The site on this DUF1450 domain-containing protein from Clostridium poses a mixed chemical problem. Its helices expose acidic side chains beside nonpolar ones, and a binder has to cover that surface while paying for any water it strips from the charges.

Target sequence: MKVKFCKHNKWNDAVITMITETHPNIKISIKKCFGKCHKCKSHPIAMVGKELLVGVDEEDLYNTIISKLLIP

Starting antibody Fv: VH: QVQLVQSGAEVKKPGASVKVSCKASGYTSRMVLDHWVRQAPGQGLEWMGYIFVPDGIIKYHQNFKDRVTMTRDTSISTAYMELSRLRSDDTAVYYCARSELSGRGQLIMLYWGQGTTVTVSS VL: DIVMSQSPSSLSASVGDRVTITCKSSQSLEHDYYDKDSLAWYQQKPGKSPKLLIYWADELFSGVPDRFSGSGSGTDFTLTISSLQPEDFATYYCQQHLSGPTFGQGTKLEIK

Co-folded model of the target and the binder:
């Protein structure tokens, strides 16, 4: 199970801490840019496989990531 | 500046329960964890668990899992810890502490309450 | 649990001394995302709450005097006070802040 973050997205810290605490088996990796610079600056975002996930806030993105990875 | 203000000292008999409150005031982030840490007389710090304040996700340390309940009321910025079936070795100072997740904080306990003394004696 | 072991349990020192306190973790504290070690140090005076001194092993928290420093990596960490002041007599705790936080047992620093 893997999730990718845009390196400089300001919402990353809270989401990563929540994932590490609740699901330590999820692998986290970093990319400098997803090619979506506007979204990276304006929203919490992450990638699962080839799918871009966008949250309205850190909690929403976290829940979306967990739902995508752990709930069919 | 965030302040964490805890409820007052408690004296309890074995078998009773205690509920300690921790009210946050001042400027604060929304993405926070409220921890409970206790310290028996002359002893070190013992982490009991946390509550993630926005959605109420909880993690309890295994030593307390069967006896502790952590809750929060976001409308009054207050976290609670209830410890049941008290024993004399639960005599300790109970601290709340807060981690801010949005600034590389992880599980650093940046803000601490003043502590609540709970004495359990017959 | 990640077990944190401090040494010594207590030590006596004089004002002006250099002191070191060590902390060892049962597993690596390196955070893959931040490429830093998730280790904090706290100071606690009698009857008071702990206060943060250092986090990420070597980063001095705002307002902490620069006579305090942290070092180490992986599983082995050190807190150093370069010139001990009267207000530094306290108990010091390390804490891992990687996951399920745990504390060392504490080191009591006493005046000689």
């Amino acid at each position: 199970m893997k999730v990718k973050f845009c390196k400089h997205n300001k919402w990353n810290d809270a989401v990563i801490t929540m994932i590490t605490e609740t699901h330590p088996n999820i692998k986290i990796s970093i990319k400098k840019c997803f090619g979506k610079c506007h979204k990276c600056k304006s929203h919490p975002i992450a990638m699962v496989g080839k799918e871009l996930l966008v949250g309205v806030d850190e909690e929403d993105l976290y829940n979306t990531i967990i739902s995508k990875l752990l709930i069919p | 500046q965030v302040q964490l203000v805890q409820s007052g000292a408690e004296v309890k008999k074995p078998g009773a329960s205690v509920k300690v409150s921790c009210k946050a005031s001042g400027y604060t982030s929304r993405m926070v964890l409220d921890h409970w840490v206790r310290q028996a007389p002359g002893q070190g710090l013992e982490w009991m668990g946390y509550i993630f304040v926005p959605d109420g996700i909880i993690k309890y340390h295994q030593n307390f899992k069967d006896r502790v309940t952590m809750t929060r009321d976001t409308s009054i910025s207050t976290a609670y810890m209830e410890l049941s079936r008290l024993r004399s070795d639960d005599t300790a100072v109970y601290y709340c502490a807060r981690s801010e997740l949005s600034g590389r904080g992880q599980l650093i306990m940046l803000y601490w309450g003043q502590g609540t003394t709970v004495t359990v004696s017959s | 649990d990640i077990v944190m072991s401090q040494s010594p349990s207590s030590l006596s020192a004089s004002v002006g001394d250099r002191v070191t306190i060590t902390c060892k973790s049962s597993q690596s504290l390196e955070h893959d995302y931040y490429d830093k070690d998730s280790l904090a140090w706290y100071q606690q005076k009698p009857g008071k709450s702990p206060k943060l001194l250092i986090y990420w092993a070597d980063e001095l928290f705002s307002g902490v005097p620069d006579r305090f420093s942290g070092s180490g990596s992986g599983t082995d960490f050190t807190l150093t006070i370069s010139s001990l002041q009267p207000e530094d007599f306290a108990t010091y705790y390390c804490q891992q802040h990687l996951s399920g936080p745990t504390f060392g047992q504490g080191t009591k620093l006493e005046i000689k």

Residues are numbered sequentially along each chain, not by an antibody scheme. All structures and binding verdicts here are computed, and none has been checked by experiment.

## Trial 1

Heavy-chain M31L with light-chain K36R: keep or toss? Toss; predicted binding worsens. Heavy-chain M31 rests against target A14 and E58, while light-chain K36 has no stable partner. The variant cannot be placed reliably, so contacts do not explain the loss.

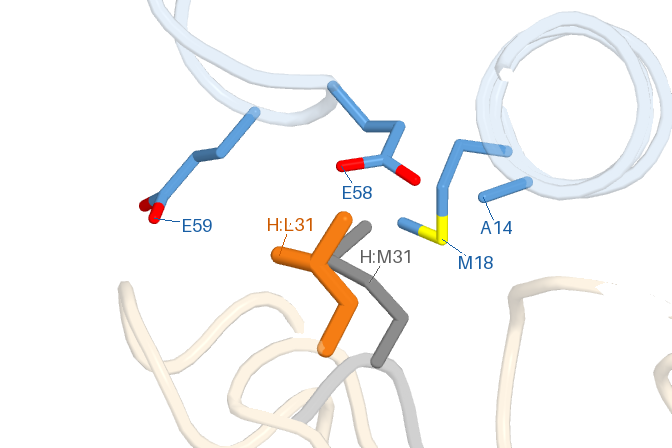
Heavy-chain M31L near target A14, M18, E58 and E59, with the old side chain gray, the new one orange and target residues blue. In every panel, a dashed line is a polar contact in that particular model; only those that persist from model to model count as bonds in the text.

## Trial 2

Up, down or flat: where do heavy-chain M31L and R104S with light-chain K36R take binding? Down, by prediction. The added change replaces an arginine whose backbone hydrogen-bonds to target D13. It does not rescue the other two, and the binding mode is again uncertain.

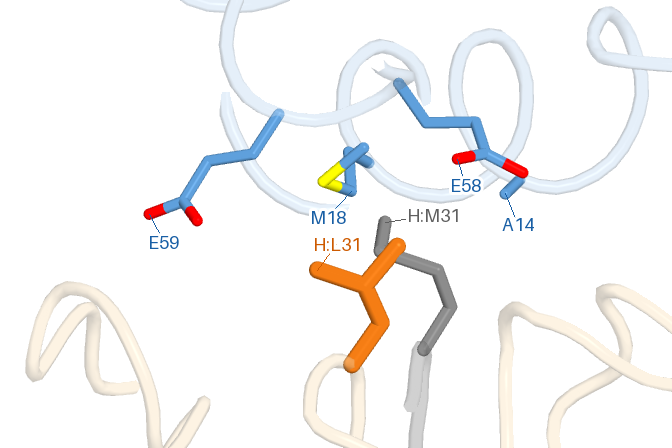
Heavy-chain M31L beside target A14, M18, E58 and E59.

## Trial 3

Should I prioritize heavy-chain L101V, G103P and R104S? No; predicted binding falls sharply. Heavy-chain L101 covers target A14, T17 and M18, and its loop makes backbone hydrogen bonds to target A14 and D13. Proline might distort that loop, but no dependable pose is available to confirm it.

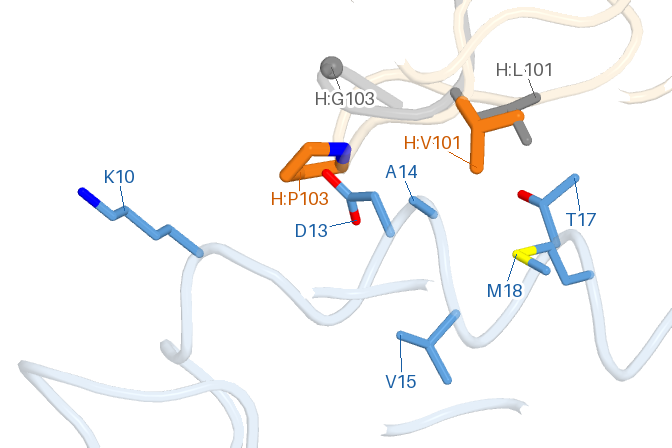
Heavy-chain L101V and G103P overlaid on the earlier pose, near target D13, A14, T17 and M18.

## Trial 4

Heavy-chain L33F and P54L: keep or toss? Keep; predicted binding improves, making this the running best. Heavy-chain L33 has no lasting contact, whereas F33 reaches target E21 and T22. Heavy-chain P54 only grazes target E59, whereas L54 lies against E59 and Y62. Both larger side chains plausibly fill empty space, though their effects cannot be separated.

The pose also shifts. Heavy-chain F52 gains target T22 and Y62, and heavy-chain M31 trades target A14 for M18. Heavy-chain R30 loses its salt bridge to target D57, but heavy-chain D55 escapes the like charge of target E59.

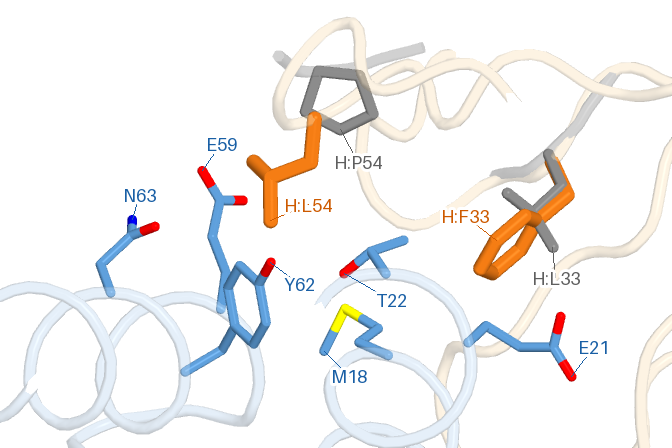
Heavy-chain P54L and L33F near target E21, T22, E59 and Y62, with the old binder overlaid on the new pose.

## Trial 5

Does binding go up, down or stay flat with heavy-chain R104S and light-chain Y34F and K36R? Up, in the prediction, and all three carry forward. Light-chain Y34 hydrogen-bonds to target D13; F34 gives up those bonds but lies against both D13 and I16. A plain ring may suit this partly nonpolar patch. Heavy-chain R104 only brushes the target in this pose and S104 makes no steady contact, nor does either residue at light-chain 36.

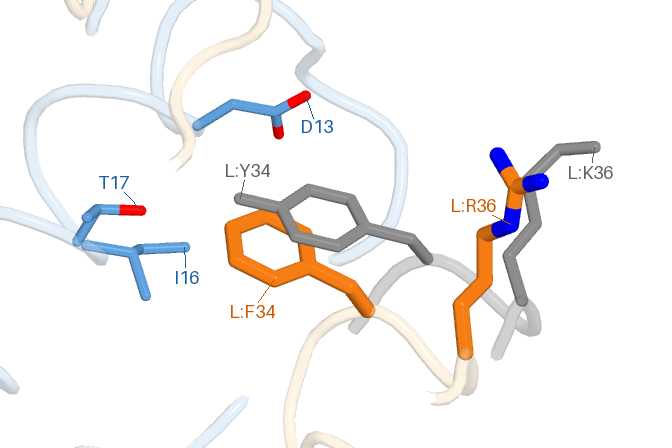
Light-chain Y34F and K36R with target D13, I16 and T17.

## Trial 6

Should I prioritize heavy-chain M31L and G103P? No particular reason; predicted binding is about the same, and the running best stays. Heavy-chain L31 retains target M18 and E59 but loses E58, so leucine seems an adequate nonpolar substitute here. Neither residue at heavy-chain 103 holds a contact.

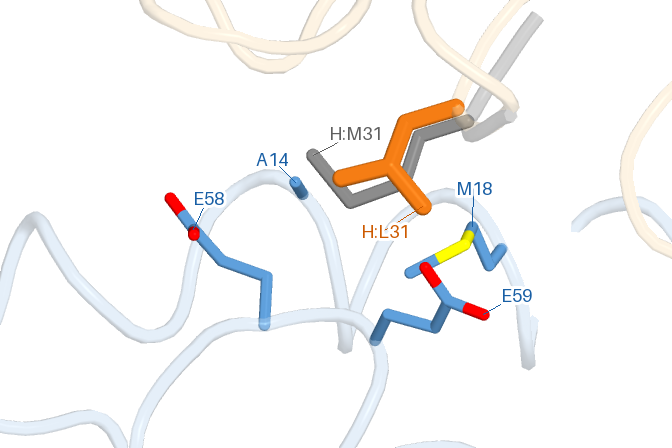
Heavy-chain M31L among target A14, M18, E58 and E59.

## Trial 7

Heavy-chain R30S and Y50K with light-chain Y33F: keep or toss? Toss; modelled binding weakens. Heavy-chain R30 now forms a salt bridge with target E59, which serine hardly reaches. Heavy-chain K50 pairs with target E21, but sacrifices tyrosine's packing and hydrogen bond. Light-chain F33 keeps its packing while losing a hydrogen bond to the backbone of target I28. One new charge pair apparently cannot repay these losses.

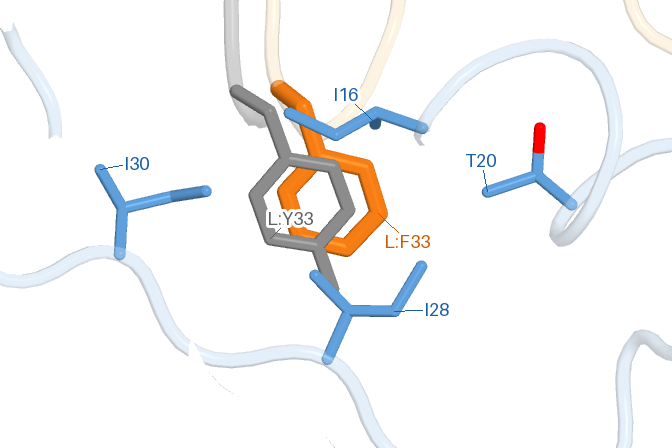
Light-chain Y33F with target I16, T20, I28 and I30.

## Trial 8

Up, down or flat for heavy-chain M31L, F33Y and L54F? Far down, by prediction. Heavy-chain F33 already meets target E21 and T22, and heavy-chain L54 meets target E59 and Y62. Since M31L is tolerated in trial 6, crowding by the two enlarged side chains is a reasonable guess, though the variant has no trustworthy pose.

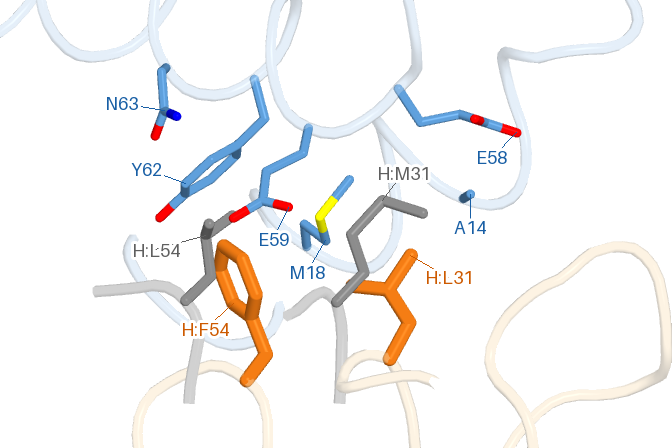
Heavy-chain L54F and M31L near target M18, E58, E59 and Y62.

## Trial 9

Should I prioritize heavy-chain M31L, D55N and L101V? Yes; predicted binding rises, and this becomes the running best. Heavy-chain N55 preserves the hydrogen bond to target Y62 while removing a negative charge near an acidic surface, which may ease repulsion. Heavy-chain L31 keeps target M18 and E58 but drops E59, and heavy-chain V101 keeps target M18 while exchanging T17 for A14. The gain belongs to the three together.

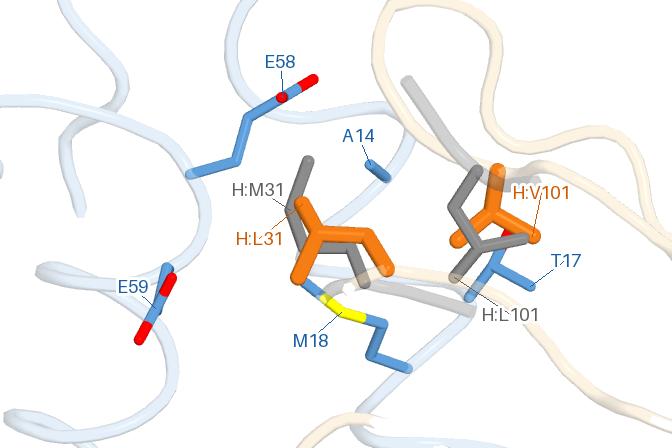
Heavy-chain M31L and L101V with target A14, T17, M18, E58 and E59.

## Trial 10

Heavy-chain R30T and G103P with light-chain E30Y: keep or toss? Toss; predicted binding is much worse. Threonine reduces the salt bridge with target E59 to a hydrogen bond, and proline removes the backbone bond that heavy-chain G103 now makes to target E58. Light-chain 30 has no steady contact either way, but light-chain D35 loses its salt bridge to target K7. These polar losses probably add up.

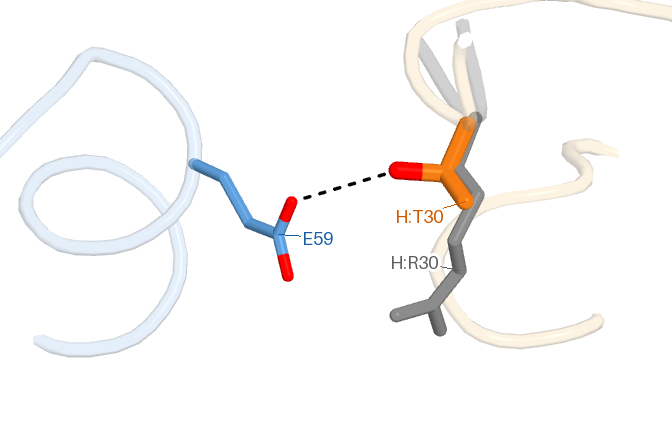
Heavy-chain R30T beside target E59.

## Trial 11

Do heavy-chain G103P and light-chain F34L send binding up, down or leave it flat? Down, as computed. The backbone bond to target E58 and the salt bridge to target K7 disappear again. Light-chain L34 still touches target D13, though it may cover the surface less well than a flat ring.

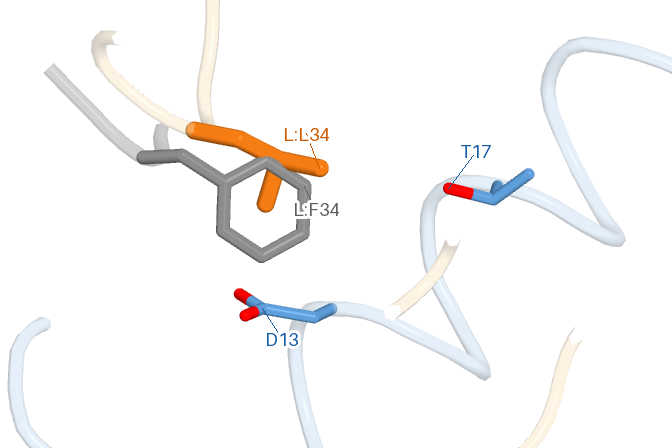
Light-chain F34L with target D13 and T17.

## Trial 12

Should I prioritize heavy-chain S102R and G103R with light-chain E59T? No particular reason; predicted binding hardly moves, so the running best stands. Heavy-chain R102 replaces serine's hydrogen bond to target E58 with packing and a salt bridge, while heavy-chain R103 loses glycine's backbone bond to the same residue. The two may cancel. Light-chain 59 has no stable partner before or after.

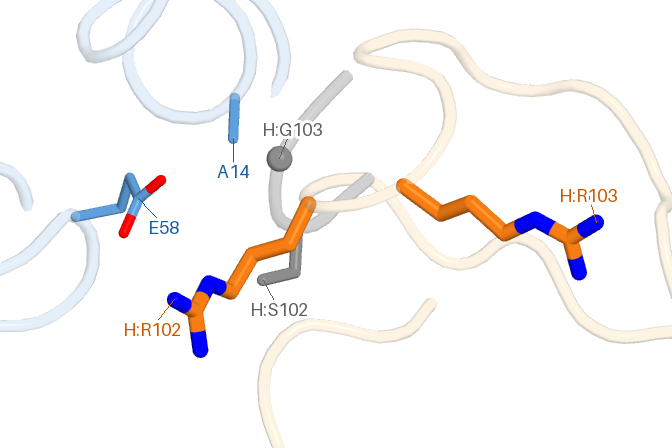
Heavy-chain S102R and G103R with target A14 and E58.

## Trial 13

Heavy-chain F33H, Y50V and L107I: keep or toss? Toss; expected binding drops steeply. All three original side chains press on target E21, and the tyrosine also hydrogen-bonds to its side chain and backbone. The changes probably dismantle this enclosure, but the variant's placement is too uncertain to assign blame.

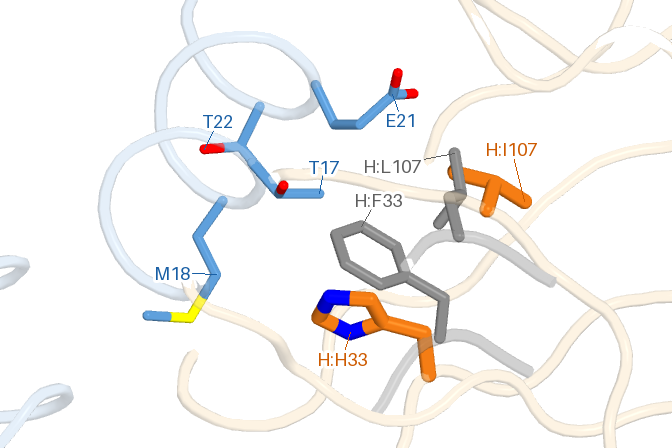
Heavy-chain F33H and L107I overlaid on the earlier pose, near target T17, M18, E21 and T22.

## Trial 14

Up, down or flat with heavy-chain S102R and G103P? Roughly flat, by prediction, and neither is carried forward. As in trial 12, arginine gains a salt bridge to target E58 while glycine's backbone bond is lost. Proline only skims the target, and seems tolerable when a neighbor holds that glutamate.

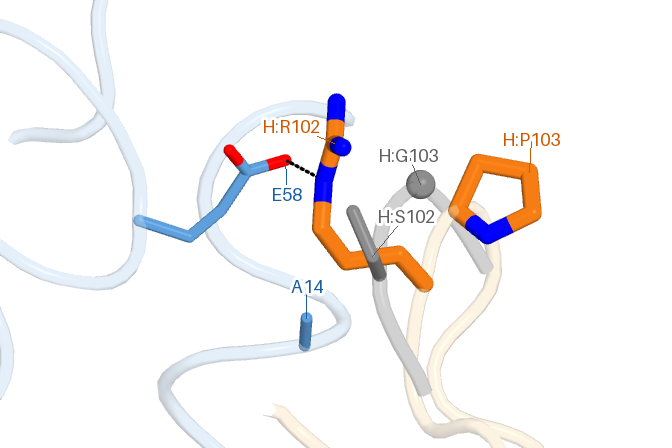
Heavy-chain S102R and G103P with target A14 and E58.

## Trial 15

Should I prioritize heavy-chain F33R and L54R with light-chain L98I? No; predicted binding falls a long way. The heavy-chain changes replace nonpolar contacts at target E21, T22, E59 and Y62, whereas light-chain L98 scarcely meets target E21. No reliable pose emerges, but the result suggests that nearby glutamates alone do not make a position suitable for arginine.

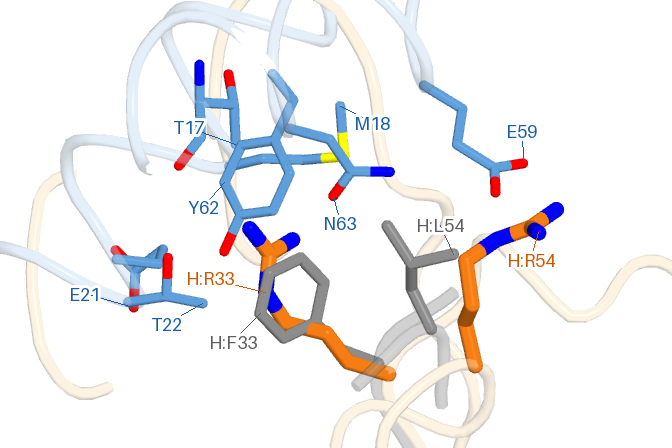
Heavy-chain L54R and F33R overlaid on the earlier pose, near target E21, T22, E59 and Y62.

## Trial 16

Heavy-chain F52L and V101I with light-chain G100K: keep or toss? Toss; modelled binding worsens greatly. Heavy-chain F52 spans target M18, T22 and Y62, while leucine merely brushes the last two. Heavy-chain F33 also loses target T22, and the salt bridge to target K7 breaks. Heavy-chain I101 adds target T17, and light-chain K100 finds no partner where glycine grazes target E21. Lost aromatic packing is a likely contributor, though it is not isolated.

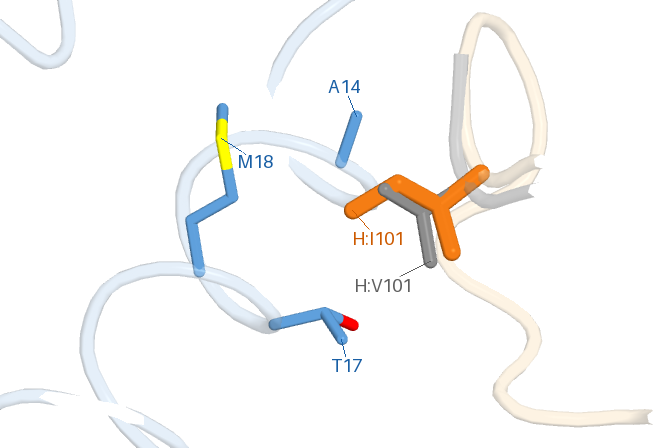
Heavy-chain V101I with target A14, T17 and M18.

## Trial 17

Up, down or flat for heavy-chain G105I with light-chain H31A and Y33F? Far down, in the prediction. Isoleucine loses glycine's backbone hydrogen bond to target T17, and alanine loses histidine's faint contact with target I16. Light-chain F33 lies on target I16, T20, I28 and I30, but lacks tyrosine's hydrogen bonds to target D13 and the N9 backbone. The altered packing apparently cannot replace these polar anchors.

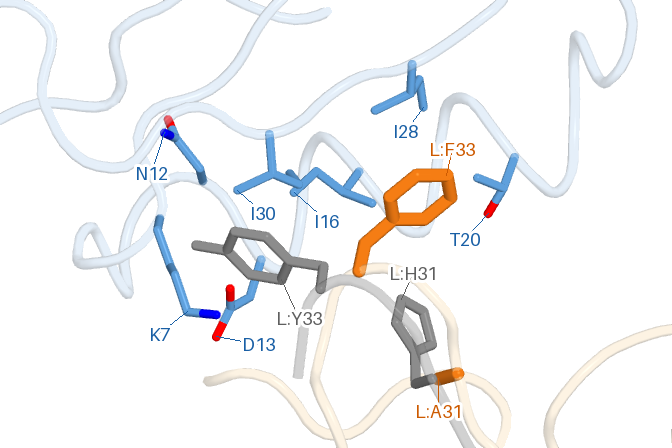
Light-chain Y33F and H31A near target D13, I16, T20, I28 and I30.

## What the target wants

The best design overall comes from trial 9. It carries heavy-chain M31L, L33F, P54L, D55N, L101V and R104S, plus light-chain Y34F and K36R. It is predicted to bind far better than the start, with moderate confidence in its interface.

Final sequence: VH: QVQLVQSGAEVKKPGASVKVSCKASGYTSRLVFDHWVRQAPGQGLEWMGYIFVLNGIIKYHQNFKDRVTMTRDTSISTAYMELSRLRSDDTAVYYCARSEVSGSGQLIMLYWGQGTTVTVSS VL: DIVMSQSPSSLSASVGDRVTITCKSSQSLEHDYFDRDSLAWYQQKPGKSPKLLIYWADELFSGVPDRFSGSGSGTDFTLTISSLQPEDFATYYCQQHLSGPTFGQGTKLEIK

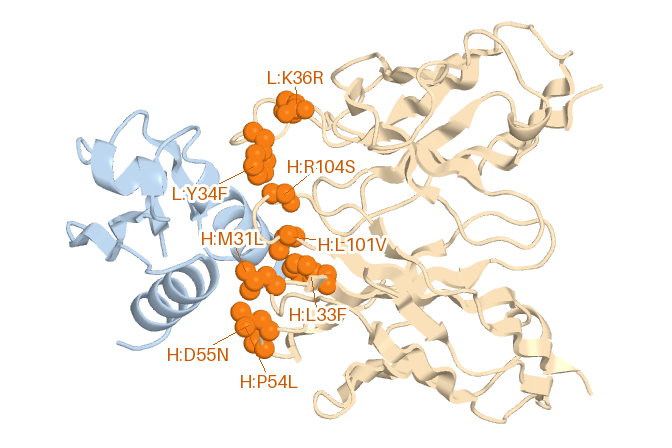
The final complex, with the target pale blue, the binder pale orange and side chains that differ from the start as orange spheres.

The predictions favor a fitted nonpolar surface over target A14, M18, T22 and Y62: phenylalanines at heavy-chain 33 and 52, leucines at 31 and 54, and valine at 101. Around it they favor specific polar partners: heavy-chain R30 for target E59, heavy-chain Y50 for target E21, neutral heavy-chain N55 for target Y62, and light-chain D35 for target K7. Light-chain Y33 and F34 supply a hydroxyl and two rings near target D13, while heavy-chain G103 and G105 offer their backbones to target E58 and T17.

The predictions disfavor combinations that enlarge or charge heavy-chain 33 and 54, remove interface rings, or strip the hydroxyl from light-chain Y33. An extra salt bridge brings no predicted gain when existing bonds are lost alongside it. Because every change is tried in company, these preferences depend on context: heavy-chain M31L appears in worse, unchanged and better designs.